The target is a bacterial protein containing a polymerase beta nucleotidyltransferase domain, and the sequence here may be that domain alone. The site spans helices, a strand and loops, where hydrophobic side chains lie among acidic ones.

Target sequence: MSPELLESIVKRIVDGYNPDKIILFGSYAYGTPTEDSDLDLFIVKDDNRKSMDRFCEVMKILRDVKGVSIEPLVFTNEELKKRVGLEDDFILEIMNRGKVMCERSPGALHPG

The binder is a nanobody, which starts as: EVQLVESGGGLVQAGGSLRLSCVASGIDYKMNLMAWYRQPPGNERDWVATIYRTTTRYADSVKGRFTVSRDNAKNTLYLQMNSLEPEDTATYYCWDLMRFIWGQGTLVTVSS

Backbone model:
């Protein structure tokens, strides 16, 4: 997958869904992607809809994208906090090793 | 409406094996991101294993003994538990991380 296609996908999600954060994970972030590799995106947005409805909204935005298989994970901040508190290694790996592709900064991103 | 139903729990002697199943009801259901958790008597739920697409993750306490797998054609998530120890005694739950639903749980008791 070309960097231009990835950037286009991220821009579509930003423009159409306006998430708080998009994190690239899986083979494209820290593995060896193949032609059959899916694009793994973890999206954070405080959206009061049920998880499946958030997923469907993002898939509508991406419906015309060709050349890659995408199945995003869409969590709220509360849901993410709960999973981190349960020490789910899958979620922790995304947070620790994932590549942040976009992050909306409400003025809270100072180190320290 | 989607429901998760666990089965396969029971009483087993230490060193024994059990295979748990979690069946999802619903047409067109895809078990893309699923996990197993367990709740020992009198304790909080602990993460056991997560499966995302073809990638699996395990808690250190079960690595090498437990194997998670999935059959999407049957909407079924499996947990193969080998070399069981009394400390594995718990109610085991399957969890759909995309839909944020739990099953009802299935009790596993490992006697010494």
């Amino acid at each position: 997958m070309s960097p231009e296609l990835l950037e286009s996908i991220v821009k579509r999600i930003v423009d159409g869904y306006n998430p708080d954060k998009i994190i690239l994970f899986g083979s494209y972030a820290y593995g060896t992607p193949t032609e059959d590799s899916d694009l793994d995106l973890f999206i954070v947005k405080d959206d009061n809809r049920k998880s499946m409805d958030r997923f469907c909204e993002v898939m509508k935005i991406l419906r015309d994208v060709k050349g890659v298989s995408i199945e995003p994970l869409v969590f709220t901040n509360e849901e993410l906090k709960k999973r981190v508190g349960l020490e789910d290694d899958f979620i922790l790996e995304i947070m620790n090793r994932g590549k942040v592709m976009c992050e909306r900064s409400p003025g809270a991103l100072h180190p320290g | 409406e989607v429901q998760l139903v666990e089965s396969g729990g029971g009483l087993v002697q230490a060193g024994g094996s059990l295979r748990l199943s979690c069946v999802a009801s619903g047409i067109d259901y895809k078990m893309n991101l699923m996990a197993w958790y367990r709740q020992p008597p009198g304790n909080e739920r602990d993460w056991v294993a997560t499966i995302y697409r073809t990638t699996t993750r395990y808690a250190d306490s079960v690595k090498g003994r437990f194997t998670v797998s999935r059959d999407n054609a049957k909407n079924t998530l499996y947990l193969q538990m080998n070399s069981l120890e009394p400390e594995d005694t718990a109610t085991y739950y399957c969890w759909d991380l995309m839909r944020f639903i739990w099953g009802q749980g299935t009790l596993v008791t490992v006697s010494s």

Numbering runs sequentially along each chain, without an antibody scheme. All structures and effects on binding come from computational prediction, and none from laboratory measurement.

The starting binder's CDR2 loop faces the target's Asp38, Asp40 and Phe90, while CDR3 reaches the target's Met52, Phe55 and Phe75. Framework residues meet the target's stretch from Arg83 to Asp89. Each candidate is compared with the parent, the best design so far.

Problem: What does Met98Leu + Arg99Glu do in CDR3?

Solution: Predicted affinity is about unchanged, and the starting design remains the parent. Met98 lay against the target's Phe55 and hydrogen-bonded through its backbone to Ser51, while Arg99 touched the target's Met52. The candidate docks differently, with Leu98 against the target's Leu80, Lys81 and Val84, and Glu99 in a salt bridge with Lys81. It therefore says little about either mutation at the original site.

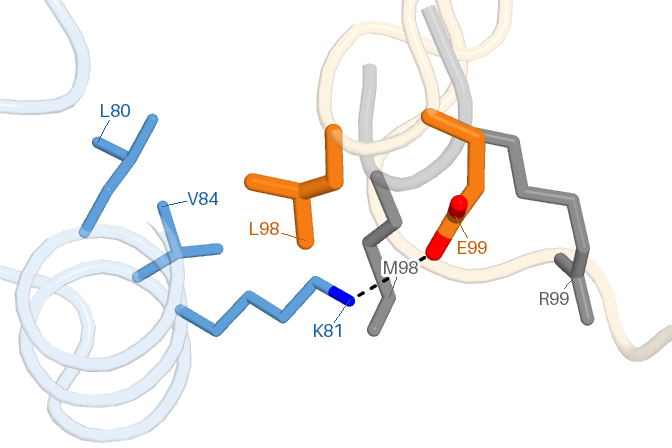
Met98Leu + Arg99Glu near the target's Leu80, Lys81 and Val84, with the old binder laid onto the new pose, old side chains gray, new ones orange and target residues blue. Each close-up shows one of several predicted models, with close polar atoms joined by dashes; a bond that most other predictions lack is treated as absent in the text.

Problem: How does Tyr52Lys fare in CDR2?

Solution: The candidate is a poorer predicted binder, with no reliable pose, and is dropped. Tyr52 rests on the target's Phe25 and Phe90 and hydrogen-bonds to Asp40. Lysine could pair with that acid, but probably cannot replace a flat ring against the phenylalanines.

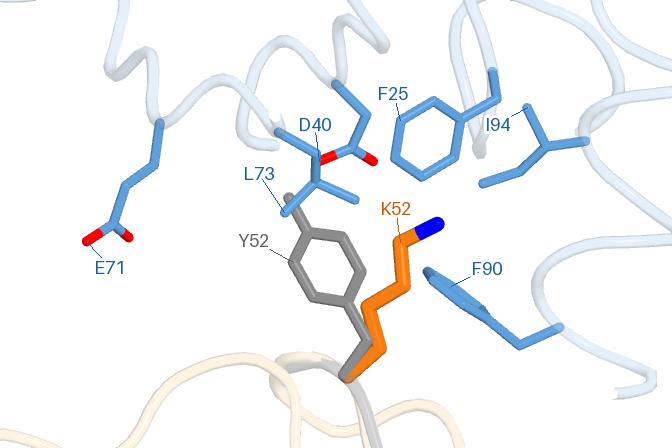
Tyr52Lys, laid onto the parent's pose, near the target's Phe25, Asp40 and Phe90.

Problem: What follows from Arg99Asn in CDR3?

Solution: Predicted affinity falls, and the parent stays. Arg99 leans on the target's Met52, whereas the candidate finds no dependable placement. Asparagine may be too short to keep that contact, although the contacts offer no firm explanation.

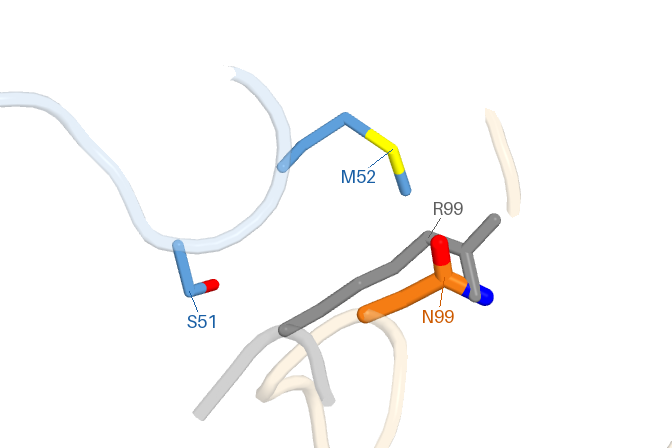
Arg99Asn near the target's Ser51 and Met52.

Problem: What happens with Arg53Ala in CDR2?

Solution: This candidate is predicted to bind more weakly and is set aside. Arg53 forms salt bridges with the target's Asp38 and Asp40. Alanine has neither the charge nor the reach, which plausibly explains why the pose becomes uncertain.

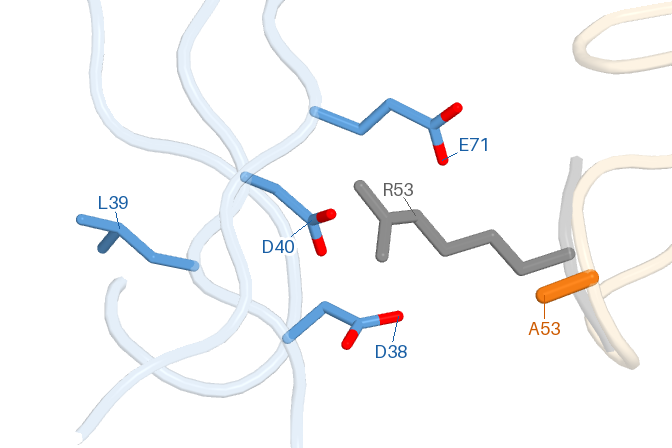
Arg53Ala, laid onto the parent's pose, near the target's Asp38 and Asp40.

Problem: And Thr50Phe, in the same loop?

Solution: It is expected to be a weaker binder, so the parent stands. Thr50 hydrogen-bonds to the target's Asp88 and touches Phe90. Phenylalanine lacks the hydroxyl and may be too bulky here, but no trustworthy pose emerges to show which matters.

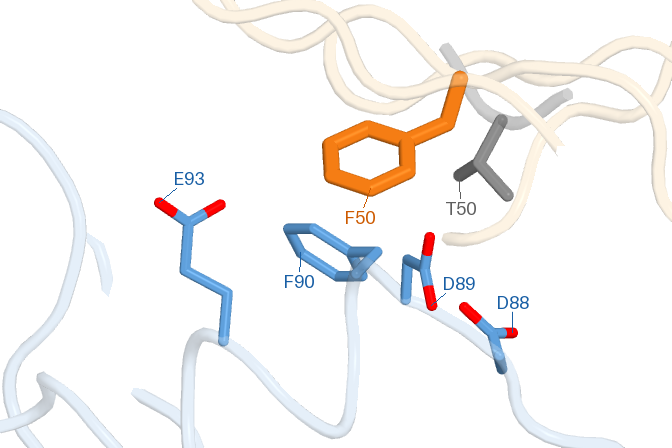
Thr50Phe near the target's Asp88 and Phe90.

Problem: What comes of Arg53Lys + Arg99Ile?

Solution: Predicted affinity rises, and the candidate becomes the parent. Lys53 keeps the salt bridges with the target's Asp38 and Asp40, and Ile99 keeps the contact with the target's Met52. The binder's Trp47 gains a hydrogen bond to the target's Asp88, while Met98 loses its backbone bond to the target's Ser51. Lysine evidently serves the acidic pair, but these small shifts do not reveal which mutation brings the gain.

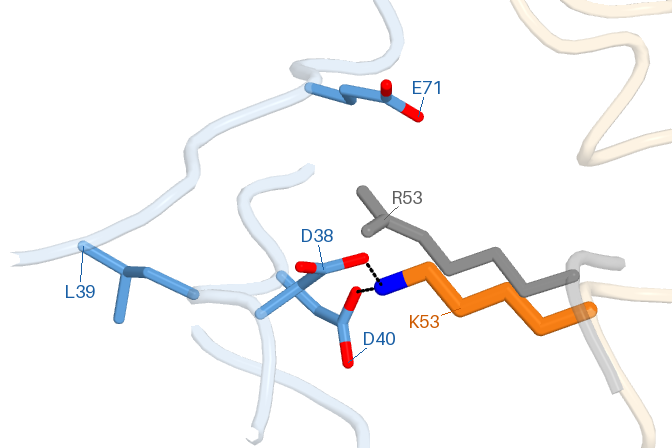
Arg53Lys near the target's Asp38, Asp40 and Glu71.

Problem: How does Phe100Ile compare in CDR3?

Solution: Predicted affinity holds about level, and the parent is retained. Isoleucine touches the target's Ser51, Phe75 and Glu79, just as phenylalanine does. A hydrophobic side chain without a ring seems sufficient here.

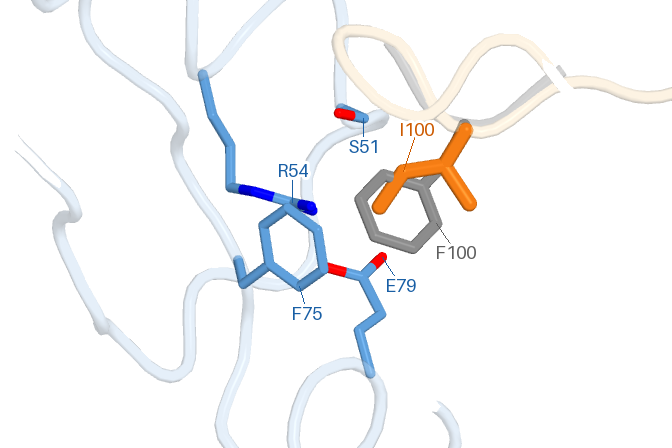
Phe100Ile near the target's Ser51, Phe75 and Glu79.

Problem: What is the effect of Tyr52His + Lys53Ser?

Solution: The candidate is a much poorer predicted binder, cannot be placed reliably, and is discarded. Histidine offers the target's Phe25 and Phe90 a smaller, more polar ring, while serine cannot form salt bridges with Asp38 and Asp40. Either change could contribute.

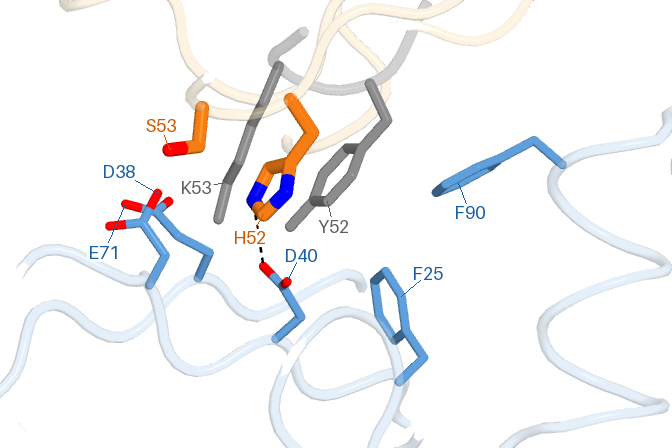
Tyr52His + Lys53Ser near the target's Phe25, Asp38, Asp40 and Phe90.

Problem: Where does Tyr52Val + Ile99Met + Phe100Leu lead?

Solution: Predicted affinity falls sharply, and the parent is kept. No clear pose remains. Methionine and leucine preserve the hydrophobic character facing the target's Met52 and Phe75, whereas valine removes both the ring and the hydroxyl of the binder's Tyr52. That makes valine the likeliest cause, though it is not tested alone.

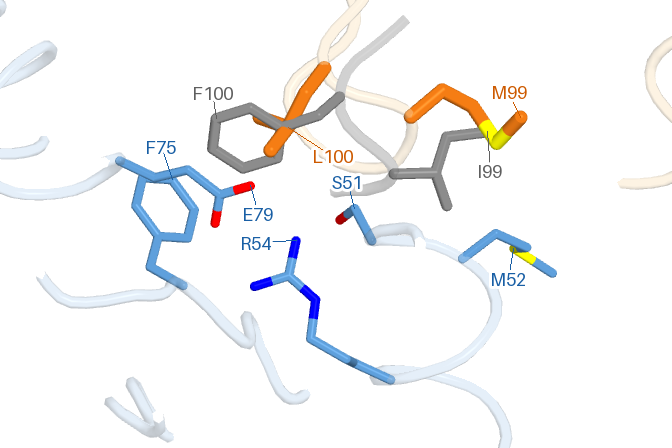
Ile99Met + Phe100Leu near the target's Met52, Phe75 and Glu79.

Problem: What does Ile99Glu do to this parent?

Solution: The candidate is predicted to bind much more weakly and is dropped. A hydrophobic side chain against the target's Met52 becomes a charged one, and the docking turns uncertain. The contacts alone do not explain so large a loss.

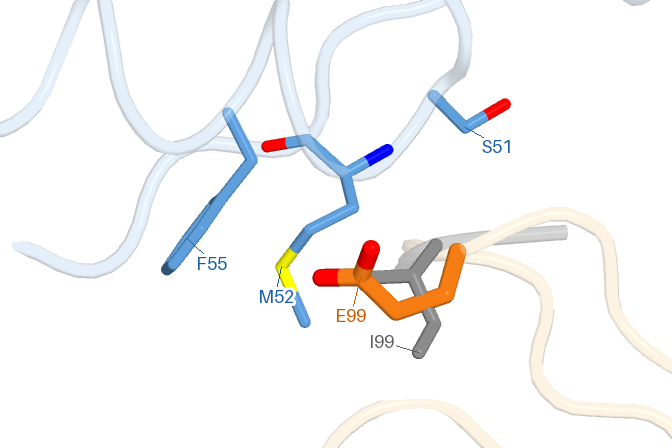
Ile99Glu, laid onto the parent's pose, near the target's Ser51, Met52 and Phe55.

Problem: How does Tyr29Ile + Tyr52Asn + Phe100Val fare, with a mutation in each CDR?

Solution: It is expected to be a far weaker binder, and the parent is unchanged. Tyr29 rests on the target's Met52, the binder's Tyr52 on Phe25 and Phe90, and Phe100 on Phe75. Each ring gives way to something smaller, so lost packing may explain the lack of a credible pose.

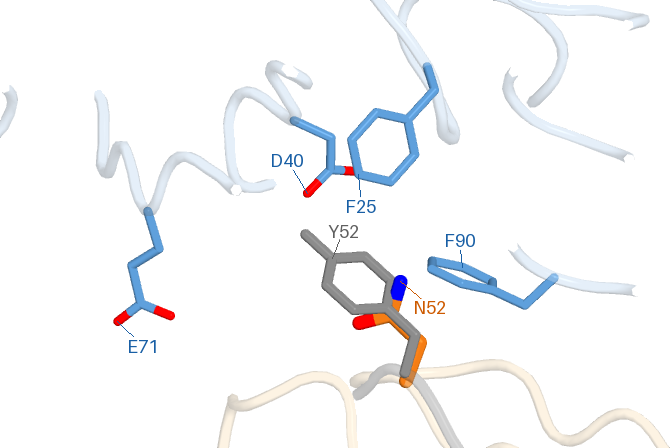
Tyr52Asn, laid onto the parent's pose, near the target's Phe25, Asp40 and Phe90.

Problem: What about Tyr52His + Met98Leu + Ile99Glu?

Solution: Predicted affinity again falls steeply, and the parent stays. The mutations disturb the binder's Tyr52 contacts, Met98 against the target's Phe55 and Leu73, and Ile99 against the target's Met52. No dependable pose results. Since Ile99Glu alone causes a large predicted loss in this parent, the other effects cannot be separated.

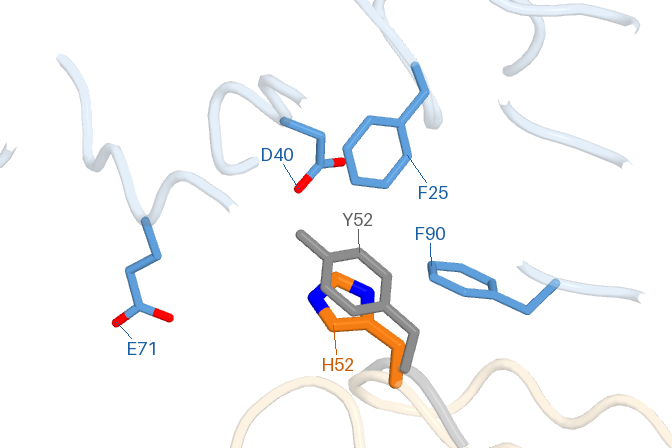
Tyr52His, laid onto the parent's pose, near the target's Phe25, Asp40 and Phe90.

Problem: What happens with Leu97Tyr in CDR3?

Solution: The candidate is a much better predicted binder and becomes the parent. Leu97 only grazed the target's Phe75, Arg83 and Asp88. Tyrosine reaches the target's Phe90 and Ile91 and hydrogen-bonds to Asp88, suggesting that it fills an underused space while satisfying an acid. The binder's Met98 regains its backbone bond to the target's Ser51, and Trp102 meets the target's Leu86, although Asn32 loses its hydrogen bond to the target's Glu71.

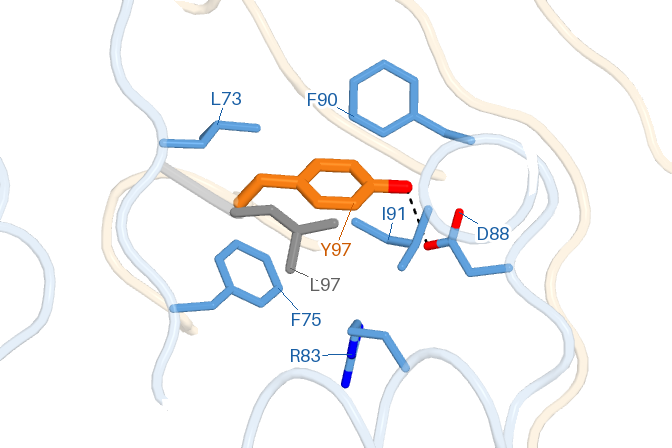
Leu97Tyr near the target's Asp88, Phe90 and Ile91.

Problem: What does Ile99Glu do with Tyr97 present?

Solution: Predicted affinity rises, and Glu99 is carried forward. Like isoleucine, glutamate lies against the target's Met52, which the binder's Met98 now touches too. The same mutation caused a large predicted loss before, and the two parents differ only at position 97. Perhaps Tyr97 secures the loop enough to accommodate glutamate, but no salt bridge appears to explain the gain.

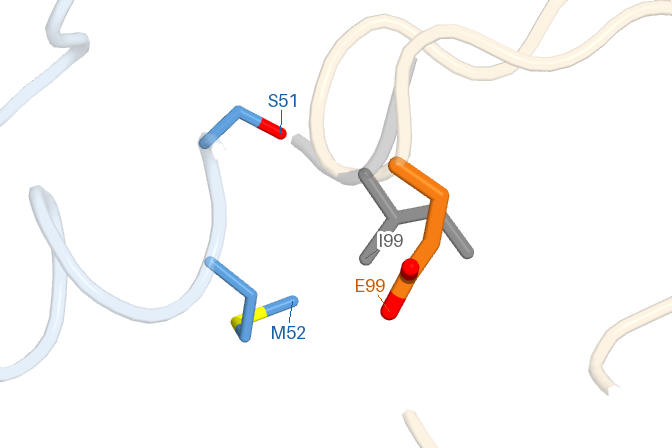
Ile99Glu near the target's Ser51 and Met52.

Problem: What follows from Asn32Leu + Arg57Tyr + Phe100Trp?

Solution: This candidate is predicted to bind more tightly and becomes the parent. Asn32 had no lasting contact, whereas leucine meets the target's Glu71 and Leu73. Tyr57 trades arginine's salt bridges with the target's Asp89 and Glu93 for packing against those residues and Phe90, plus a hydrogen bond to Glu93. Trp100 keeps the target's Phe75 and Glu79, exchanging Ser51 for Arg83.

The binder's Lys30 also gains a salt bridge with the target's Glu71, and the hydrogen bonds to the target's Asp88 pass from Tyr37 and Tyr97 to Trp47 and Thr50. Broader packing may explain the gain, but no single mutation can be credited.

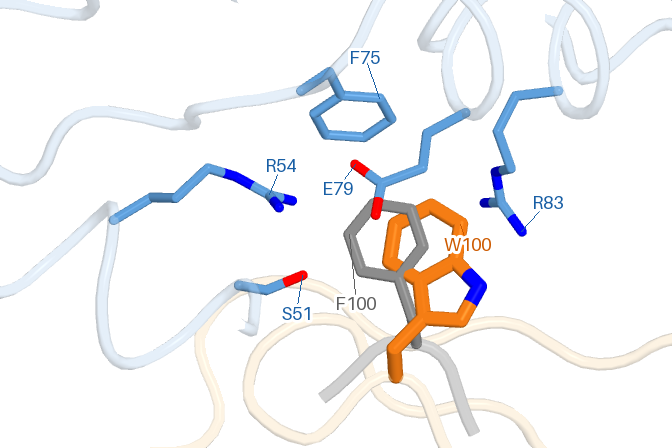
Phe100Trp near the target's Phe75, Glu79 and Arg83.

Problem: How does Leu32Asn + Tyr52Arg compare?

Solution: It is a far poorer predicted binder and is set aside. Asn32 gives up leucine's contacts with the target's Glu71 and Leu73. Arg52 still touches the target's Phe25 and Phe90 and forms a salt bridge with Asp40, but loses Leu73. Lys30 also loses its salt bridge to the target's Glu71. The new charge pair apparently cannot offset these losses.

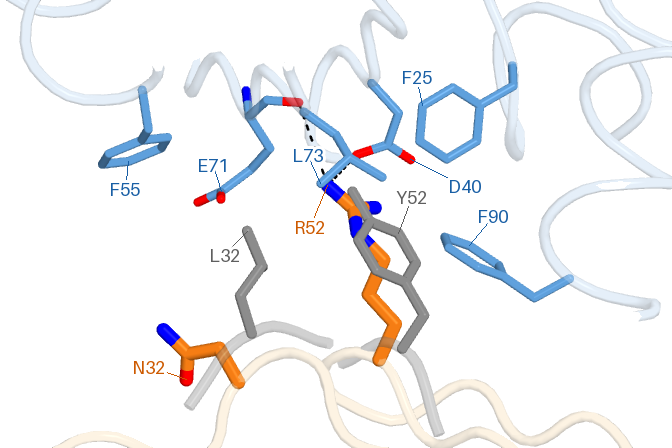
Leu32Asn + Tyr52Arg near the target's Phe25, Asp40, Glu71 and Leu73.

Problem: What comes of Leu32Tyr + Tyr97Phe + Trp100Phe?

Solution: Predicted affinity falls, and the parent stands. Tyr32 keeps the target's Glu71 but loses Leu73. In the parent, Tyr97 now lies against the target's Ser51, Leu73 and Phe75 and hydrogen-bonds to the backbone of Val74. Phenylalanine cannot make that bond and instead meets the target's Phe75, Arg83 and Ile91. Phe100 swaps the target's Arg83 for Ser51, and Lys30 and Lys53 both lose salt bridges to the target's Glu71. A looser hold around the target's strand may be responsible.

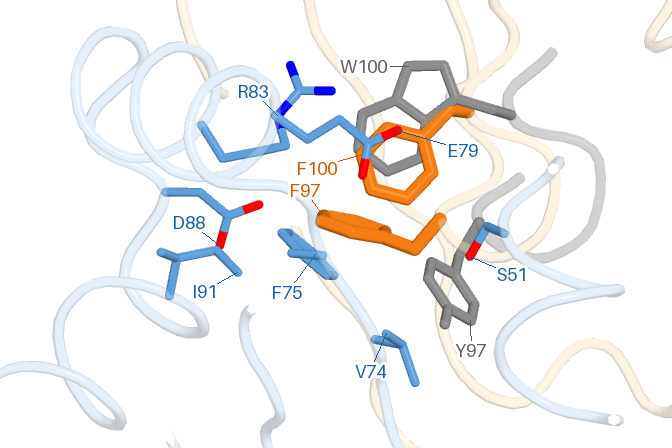
Tyr97Phe + Trp100Phe near the target's Val74, Phe75 and Arg83.

Problem: What does Tyr29Glu + Leu32Ile do in CDR1?

Solution: The candidate is expected to be a much weaker binder and is dropped. Glu29 loses tyrosine's contact with the target's Met52, while Ile32 only brushes the target's Glu71 and misses Leu73. Tyr97 also slips off the target's Leu73, and Lys53 loses its salt bridge to Glu71. Isoleucine branches closer to the backbone than leucine and may fit less well, though either mutation could drive the loss.

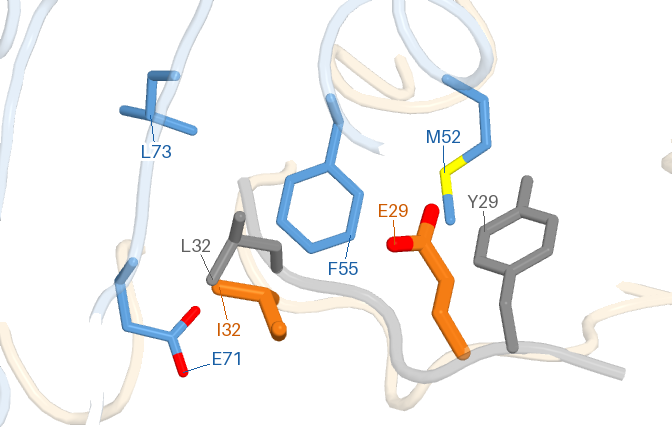
Tyr29Glu + Leu32Ile near the target's Met52, Glu71 and Leu73.

The best design overall carries Asn32Leu + Arg53Lys + Arg57Tyr + Leu97Tyr + Arg99Glu + Phe100Trp. It is a far better predicted binder than the start, and its interface is modelled with confidence.

Final sequence: EVQLVESGGGLVQAGGSLRLSCVASGIDYKMLLMAWYRQPPGNERDWVATIYKTTTYYADSVKGRFTVSRDNAKNTLYLQMNSLEPEDTATYYCWDYMEWIWGQGTLVTVSS

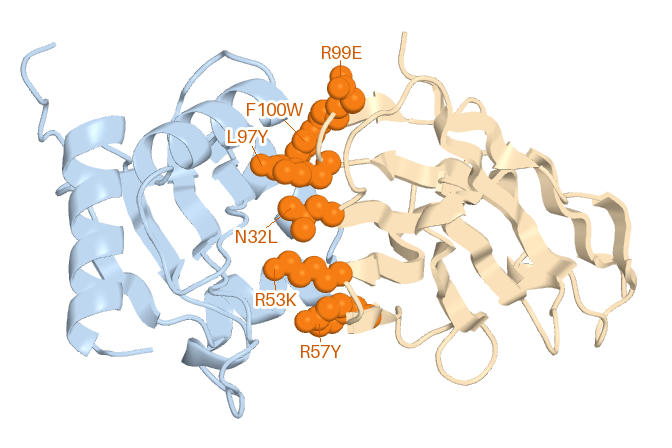
The whole final complex, with the target pale blue, the binder pale orange and side chains that differ from the start as orange spheres.

For this target, the predictions favor covering the hydrophobic surface while pairing with the surrounding acids. The binder's Tyr52 does both, with its ring on the target's Phe25, Leu73 and Phe90 and its hydroxyl at Asp40. Position 53 needs a positive charge for the target's Asp38 and Asp40, and Thr50 supplies a small hydrogen-bond donor for Asp88. Tyrosine at 97 brings the clearest single predicted gain and finally sits against the target's Leu73 and Phe75.

With less certainty, the predictions favor Tyr29 against the target's Met52, Leu32 against Leu73, Tyr57 beside Phe90 and Glu93, and a sizeable hydrophobic residue at 100 against Phe75. Position 99 depends on context, with Ile99Glu favored only once Tyr97 is present. The predictions argue against replacing Tyr52, removing the charge at 53, placing a bulky ring at 50, or uncovering the target's Leu73.